Side-chain swaps in a nanobody against bacterial excinuclease ABC subunit C

The starting design was a 112-residue nanobody (VHH) modelled against a largely helical face of excinuclease ABC subunit C, a bacterial DNA repair protein, possibly represented here by a single domain. All structures and binding outcomes were computed, not measured. Numbering runs sequentially along each chain rather than following an antibody scheme.

Target sequence: MYYVYLIRSDAHAAQRYVGFTTDLKKRLAAHNAGKSLHTAKYRPWSLVSYHAFADKRRAQEFEHYLKSGSGKAFANKRFW

Starting nanobody: EVQLVESGGGLVQAGGSLRLSCVASGITLGDFSNAWYRQPPGNERDWVATITDDITYYADSVKGRFTVSRDNAKNTLYLQMNSLEPEDTATYYCWDSLAGIWGQGTLVTVSS

Modelled complex:
Amino acid sequence: MYYVYLIRSDAHAAQRYVGFTTDLKKRLAAHNAGKSLHTAKYRPWSLVSYHAFADKRRAQEFEHYLKSGSGKAFANKRFW
Amino acid sequence: EVQLVESGGGLVQAGGSLRLSCVASGITLGDFSNAWYRQPPGNERDWVATITDDITYYADSVKGRFTVSRDNAKNTLYLQMNSLEPEDTATYYCWDSLAGIWGQGTLVTVSS
Repeated sequence: MYYVYLIRSDAHAAQRYVGFTTDLKKRLAAHNAGKSLHTAKYRPWSLVSYHAFADKRRAQEFEHYLKSGSGKAFANKRFW
Repeated sequence: EVQLVESGGGLVQAGGSLRLSCVASGITLGDFSNAWYRQPPGNERDWVATITDDITYYADSVKGRFTVSRDNAKNTLYLQMNSLEPEDTATYYCWDSLAGIWGQGTLVTVSS
């Protein structure tokens, strides 16, 4: 399974991150252990939502959509 | 009601050991990651350790001295602290990544 996940900083509520992984539990733990440059500064990160896909391409397309202008507007209404 | 409650803090001499506990209610630990943080007097909260499943991560300052573990049957997170140093003096907090919540903290004081 391929996962697109949405995490939010507990300490800095405006800090949001959309990511892609094949192992969500390990990836979230790594973010919270400071192993990613993009997220280490605003630890800890709580899980807002995640989306599982059987098809890698569809997961990647969804990740890219959520990072686009229209996808951000959608996510602000439905996820964040 | 969702709560995390830390316990096991106290006064200990340098070189000593303590075991902290964090009991969860209203949520189940073990679905995602849990962490220990600490706040030294007059400073911001610092990350100490993270656990998910059988994977653990530690801050460099505590590696080899601290061990995080989780007992899912008791819905409890643990921190075994050995070879304590005065620099480990802080209020220790547990945290859950799914609920995004903190406990109230337990004070650890390490005297020289």

The nanobody's CDR1 and CDR2 lay along the target helix running from Leu24 to Ala33. Its CDR3 met the target strand containing Trp45, Ser46 and Leu47, while framework residues Tyr37, Trp47 and Trp102 covered the target's Arg43–Pro44 loop. Each variant was made from the best design at that point, called the reference, and compared with it. All swaps were in the nanobody.

1. The binder with F32I, in CDR1, was predicted to be a much weaker hit than the reference. Phe32 had nestled among the target's Leu24, Lys25, Leu28, Leu47 and Tyr50, between helix and strand. The variant could not be placed reliably, suggesting that a shorter, branched side chain could not fill this largely hydrophobic site as the ring did.

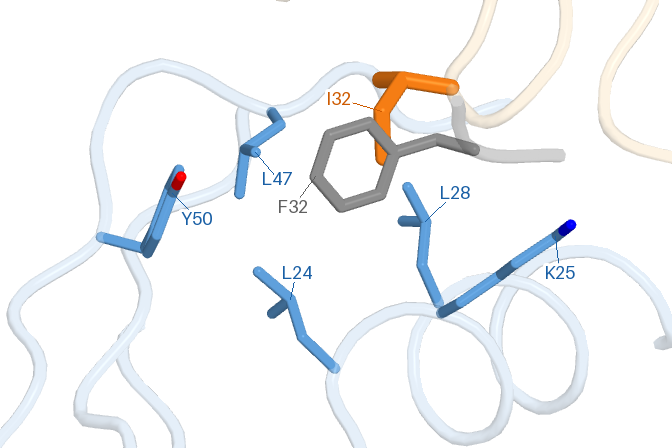
F32I beside target Leu24, Lys25, Leu28, Leu47 and Tyr50, with the old side chain gray, the new one orange and target residues blue. Dashes in these pictures mark polar contacts in a single prediction; a bond that most other predictions lack is treated as absent in the text.

2. According to the prediction, the T50R/D53F variant, altered in CDR2, bound far worse than the reference. Thr50 had rested against target Ala29, and Asp53 had formed a salt bridge with target Lys25. No dependable complex emerged. Arginine may have crowded the helix, and phenylalanine could not preserve the charge pair, but their effects were not separable.

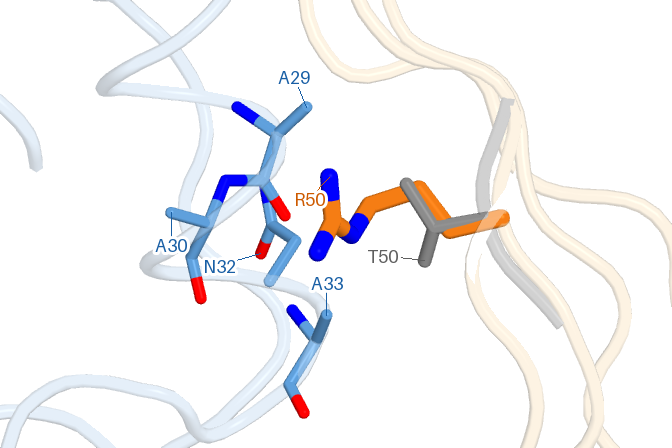
T50R near target Ala29, Ala30, Asn32 and Ala33, with the variant overlaid on the earlier pose.

3. The S97Y variant, in CDR3, was dropped, with much poorer predicted binding. Ser97 had made a backbone-to-backbone hydrogen bond with target Leu47, and the variant's placement was uncertain. That bond needs no particular side chain, so the rigid ring perhaps did not fit beside the strand.

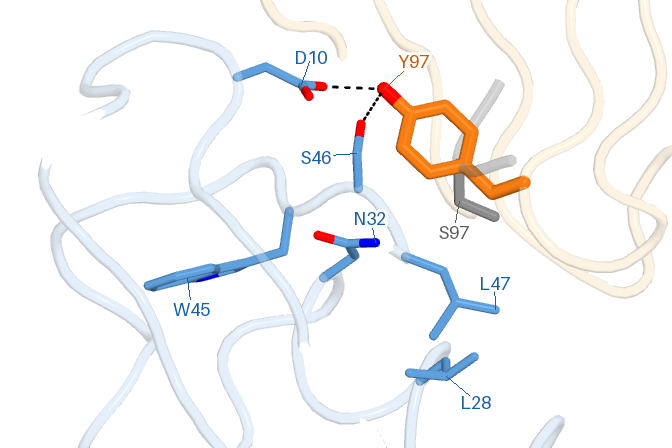
S97Y with target Leu28, Asn32, Trp45, Ser46 and Leu47.

4. The binder with T50S, in CDR2, was a far weaker predicted hit than the reference. Serine retained the hydroxyl of Thr50 but lacked its methyl group, and no trustworthy binding mode was found. The contact with target Ala29 therefore seemed to depend on nonpolar bulk.

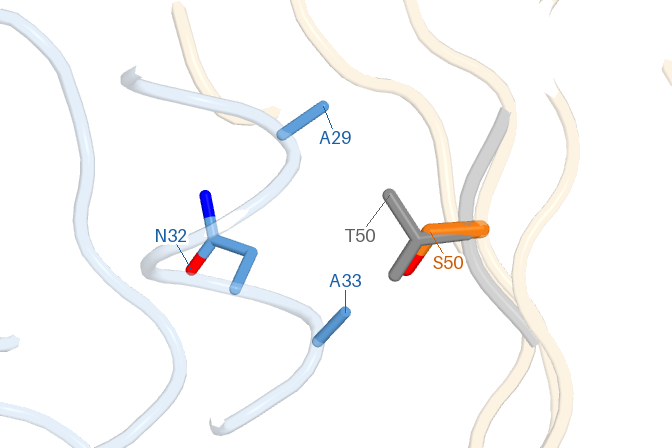
T50S near target Ala29, Asn32 and Ala33, with the variant overlaid on the earlier pose.

5. The S33Y/T52W variant, spanning CDR1 and CDR2, was predicted to bind far worse than the reference. Both original side chains had lain against target Ala29. Two large rings plausibly held the nanobody off the helix, although the complex was too uncertain to show this or to implicate either swap alone.

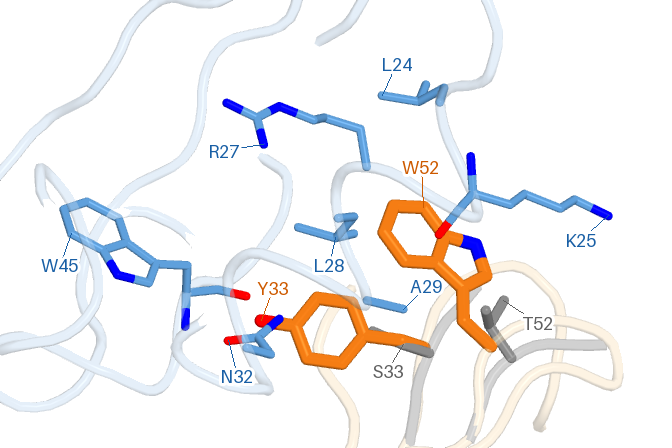
T52W and S33Y near target Lys25, Leu28, Ala29 and Asn32, with the variant overlaid on the earlier pose.

6. The F32I/S97Q variant, in CDR1 and CDR3, was set aside after a large fall in predicted binding. It altered both the ring beside target Leu28 and the residue bonded to target Leu47, and had no reliable placement. Because F32I alone had done the same, the result said little about Gln97.

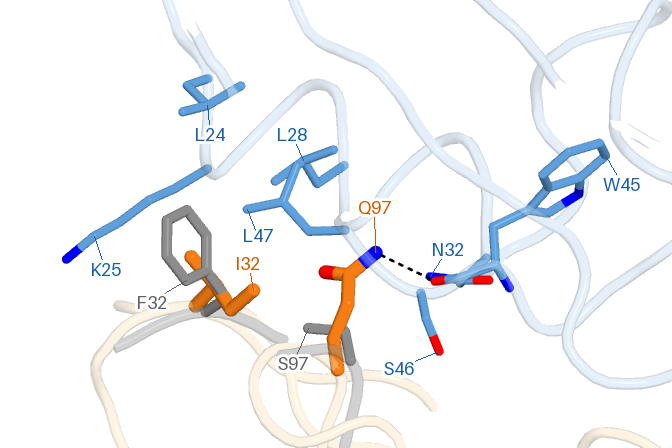
F32I and S97Q with target Leu24, Lys25, Leu28, Trp45, Ser46 and Leu47.

7. The binder with L98V, in CDR3, was predicted to be a stronger hit and became the reference. Leucine and the smaller valine both only grazed target Leu47, while a hydrogen bond from nanobody Trp47 to the backbone of target Asn32 disappeared. The contacts did not explain the gain.

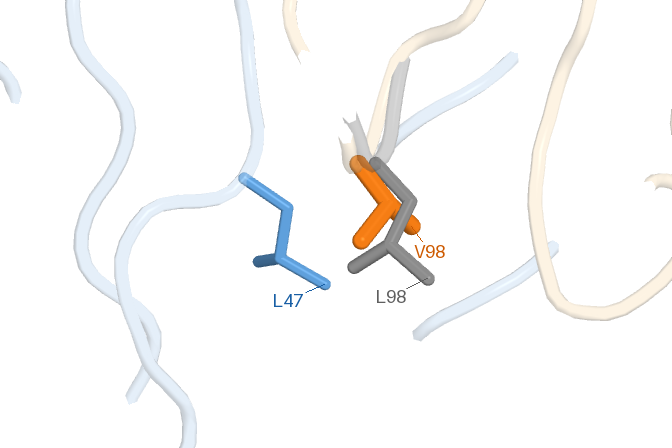
L98V beside target Leu47.

8. According to the prediction, the Y57F/G100S variant bound about as well as the reference, which was retained. In CDR2, Phe57 covered target Ala29, Ala30, Ala33 and Lys35 just as tyrosine had, suggesting that the hydroxyl was dispensable. In CDR3, Gly100 had only brushed target Asp10 and Ser46, whereas Ser100 hydrogen-bonded to Asp10. The new bond brought no evident net benefit.

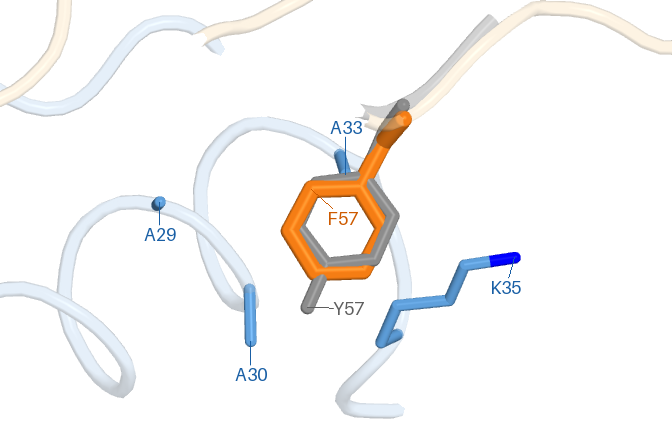
Y57F with target Ala29, Ala30, Ala33 and Lys35.

9. The T50V/T52D variant, in CDR2, was kept as the new reference, with better predicted binding. Both threonines had touched target Ala29. Val50, with a methyl in place of the hydroxyl, extended that contact to target Asn32 and Ala33, while Asp52 instead lay against target Lys25 and formed a salt bridge. This lysine also gained a hydrogen bond from the backbone of nanobody Gly30, though it now sat near the like-charged nanobody Arg70. Either the broader packing or the added charge pair could have driven the gain.

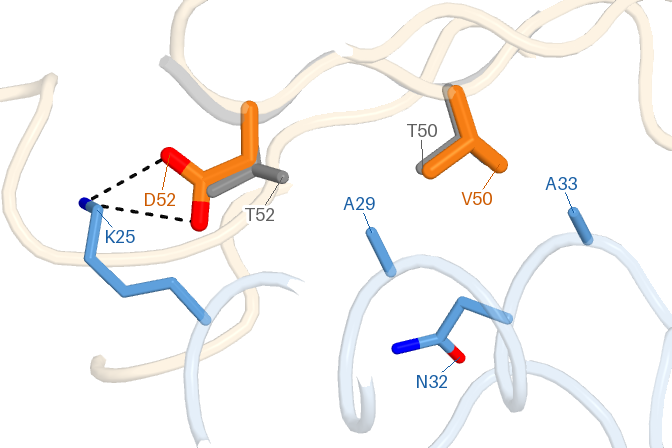
T50V and T52D with target Lys25, Ala29, Asn32 and Ala33.

10. The binder with W95A, in CDR3, was predicted to be a much weaker hit than the reference. Trp95 had spanned target Asn32, Pro44, Trp45 and Ser46. With alanine the complex was poorly defined, probably because a methyl group left most of that surface uncovered.

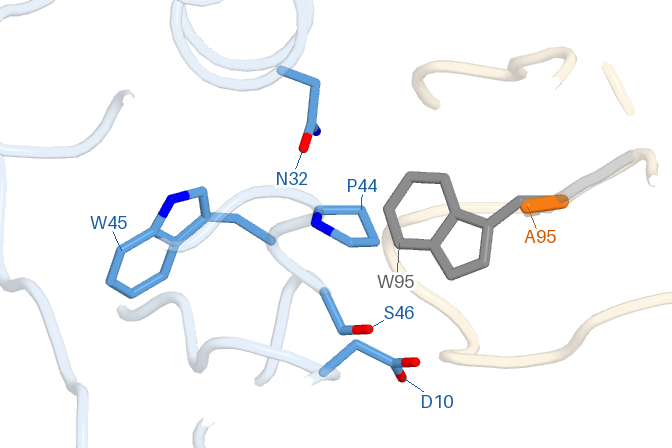
W95A near target Asn32, Pro44, Trp45 and Ser46, with the variant overlaid on the earlier pose.

11. The D52V variant, in CDR2, was computed to bind far worse than the reference. Valine touched target Lys25 and Ala29 but could not form the salt bridge. The nanobody also lost the Gly30 hydrogen bond to Lys25 and the Tyr57 contact with target Ala30. Its Arg70 was no longer near Lys25, but any relief of repulsion apparently did not compensate.

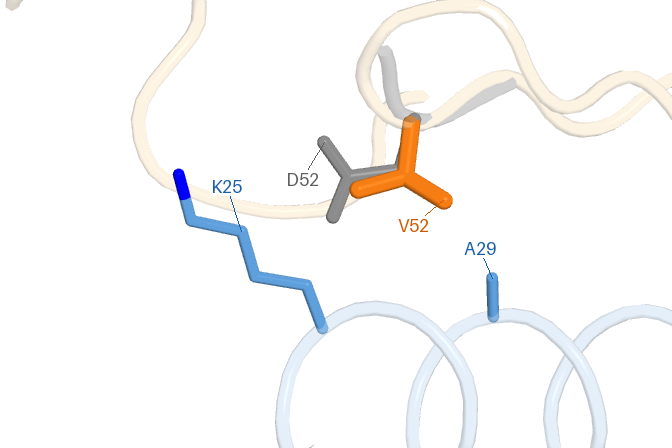
D52V with target Lys25 and Ala29.

12. The S33Y/V98T variant, in CDR1 and CDR3, was dropped, with predicted binding far below the reference. Ser33 had lightly contacted target Leu28, Ala29 and Asn32, and Val98 had skimmed target Leu47. No convincing complex was obtained. This second loss involving Tyr33 hinted at crowding against the helix, but a cost from the more polar Thr98 could not be excluded.

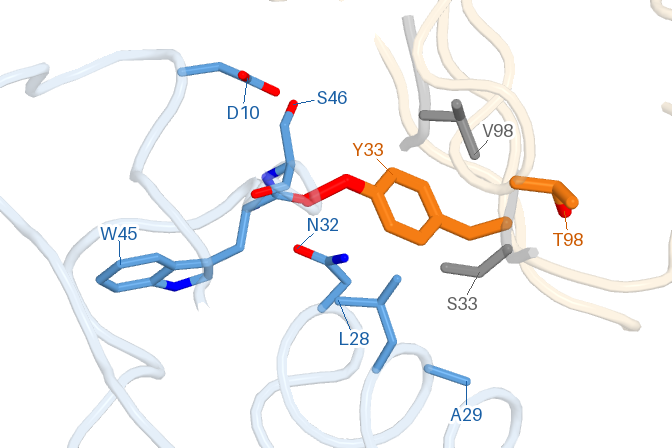
S33Y and V98T with target Leu28, Ala29, Asn32, Trp45 and Ser46.

13. The binder with W95E, in CDR3, was a far weaker predicted hit than the reference and could not be positioned with confidence. Glutamate replaced the broad ring over target Pro44 and Trp45 with a negative charge, possibly an unwelcome one near target Asp10. Since alanine had fared similarly, loss of the ring was the simpler explanation.

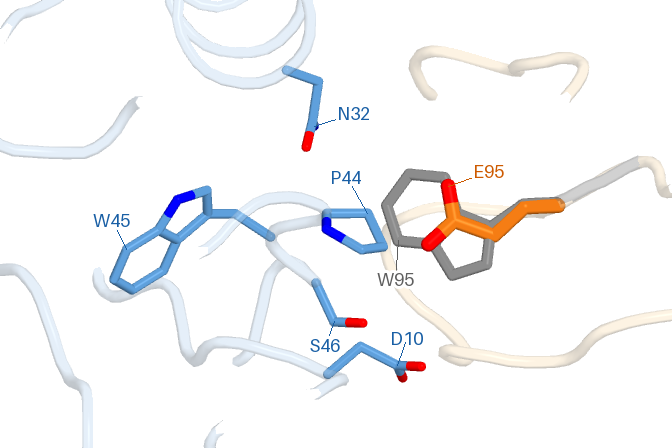
W95E near target Asp10, Asn32, Pro44, Trp45 and Ser46, with the variant overlaid on the earlier pose.

14. According to the prediction, the S33N/S97Q variant bound better than the reference, and it took its place. In CDR1, where serine had made only glancing contact, Asn33 sat against target Ala29 and hydrogen-bonded to target Asn32 and the Leu28 backbone. In CDR3, Gln97 preserved the backbone bond with target Leu47, added a hydrogen bond to the Trp45 backbone, and lay against Leu28, Ser46 and Leu47. Both amides apparently reached polar partners beyond the range of serine, although their separate shares of the gain were unknown.

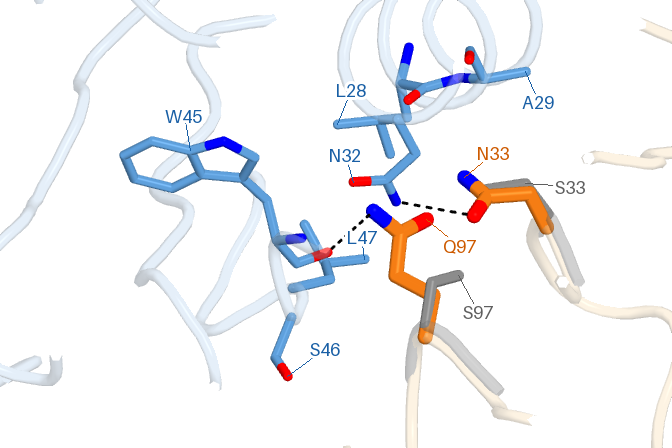
S97Q and S33N with target Leu28, Ala29, Asn32, Trp45, Ser46 and Leu47.

15. The D52N variant, in CDR2, was discarded, with much weaker predicted binding. Asparagine exchanged the salt bridge with target Lys25 for a hydrogen bond to that residue's backbone. Nanobody Gly30 and Asn33 lost their hydrogen bonds to the helix, although Trp95 gained one to target Asp10. Because asparagine closely matches aspartate in shape, this result, together with D52V, pointed to the negative charge as the important feature.

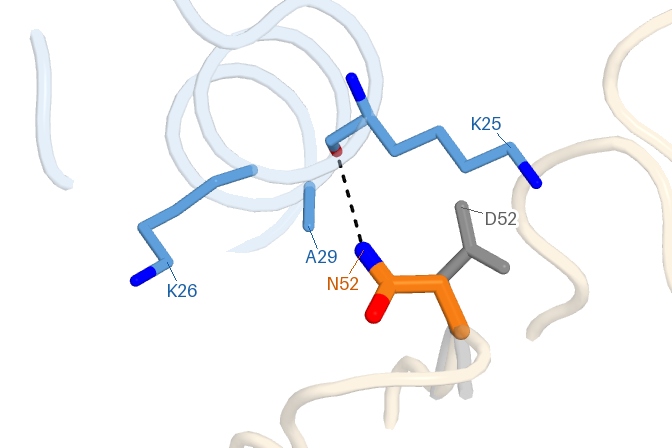
D52N with target Lys25, Lys26 and Ala29.

16. The binder with N33S/N34Q, in CDR1, was predicted to be a weaker hit than the reference. Ser33 merely brushed target Leu28 and Ala29, without the hydrogen bonds of asparagine, and the bond from nanobody Gly30 to target Lys25 was also lost. Position 34 made no persistent target contact in either form. The return to serine was thus the likelier cause, though Gln34 could have acted indirectly.

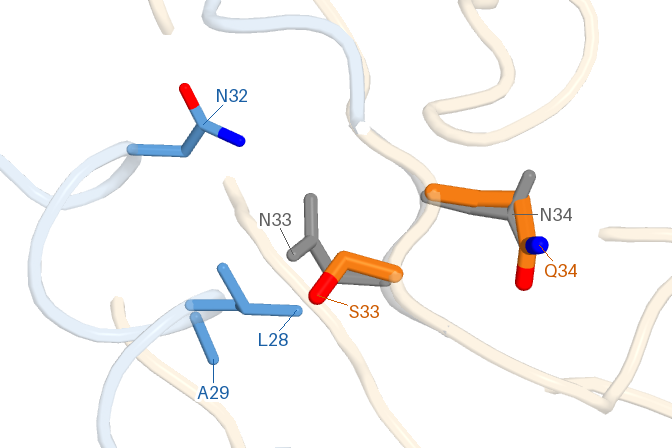
N33S and N34Q with target Leu28, Ala29 and Asn32.

17. The D53N/G100E variant, in CDR2 and CDR3, was predicted to bind far worse than the reference. Asp53 had formed a salt bridge with target Lys25, and Gly100 had lain at the edge of target Asp10 and Ser46. The variant's position remained unresolved. Loss of the charge pair, repulsion between Glu100 and Asp10, or both could have been responsible.

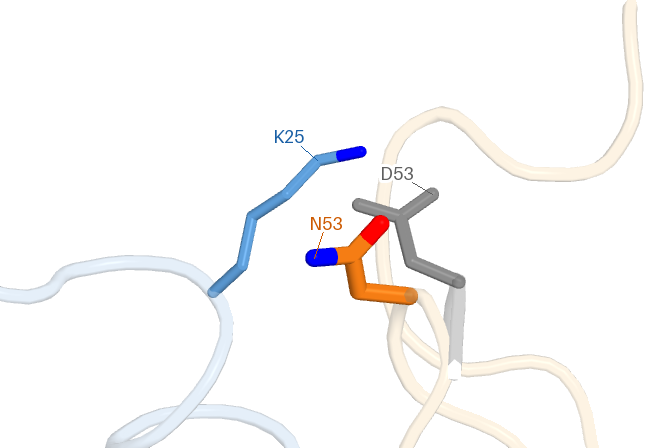
D53N near target Lys25, with the variant overlaid on the earlier pose.

The best design overall was variant 14, which carried S33N, T50V, T52D, S97Q and L98V. Its modelled interface was well defined, and its predicted binding was far better than that of the starting design.

Final nanobody: EVQLVESGGGLVQAGGSLRLSCVASGITLGDFNNAWYRQPPGNERDWVAVIDDDITYYADSVKGRFTVSRDNAKNTLYLQMNSLEPEDTATYYCWDQVAGIWGQGTLVTVSS

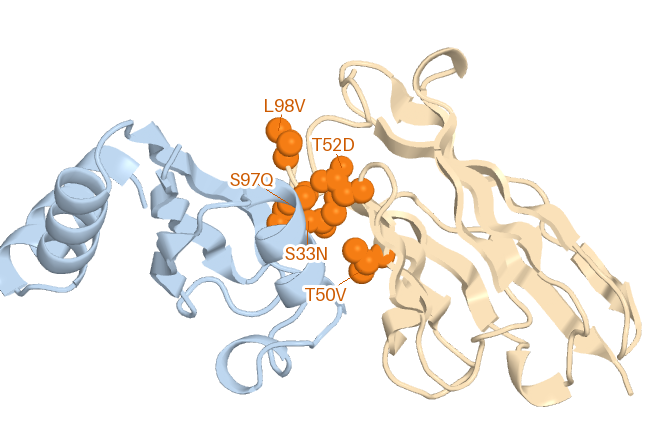
The final complex, with the target pale blue, the nanobody pale orange and side chains differing from the start as orange spheres.

The predictions favored large aromatic anchors at two nanobody positions: Phe32 between the target's helix and strand, and Trp95 over target Pro44 and Trp45. They also favored negative charge around target Lys25, clearly at nanobody position 52 and probably at 53, which was only changed in paired swaps. Facing the alanine-rich helix, the preferred designs had a compact nonpolar valine at 50 and a ring at 57, where tyrosine and phenylalanine appeared interchangeable. Amides at 33 and 97, favored as a pair, supplied hydrogen bonds to the target's backbone, and valine was preferred to leucine at 98 for unclear reasons.

The predictions argued against replacing either aromatic anchor with the smaller side chains tried, neutralizing Asp52, trimming position 50 to serine, or placing tyrosine at 97. On the less direct evidence of paired swaps, they also discouraged bulky side chains at 33, 50 and 52, close to target Ala29, and an acidic residue at 100, near target Asp10.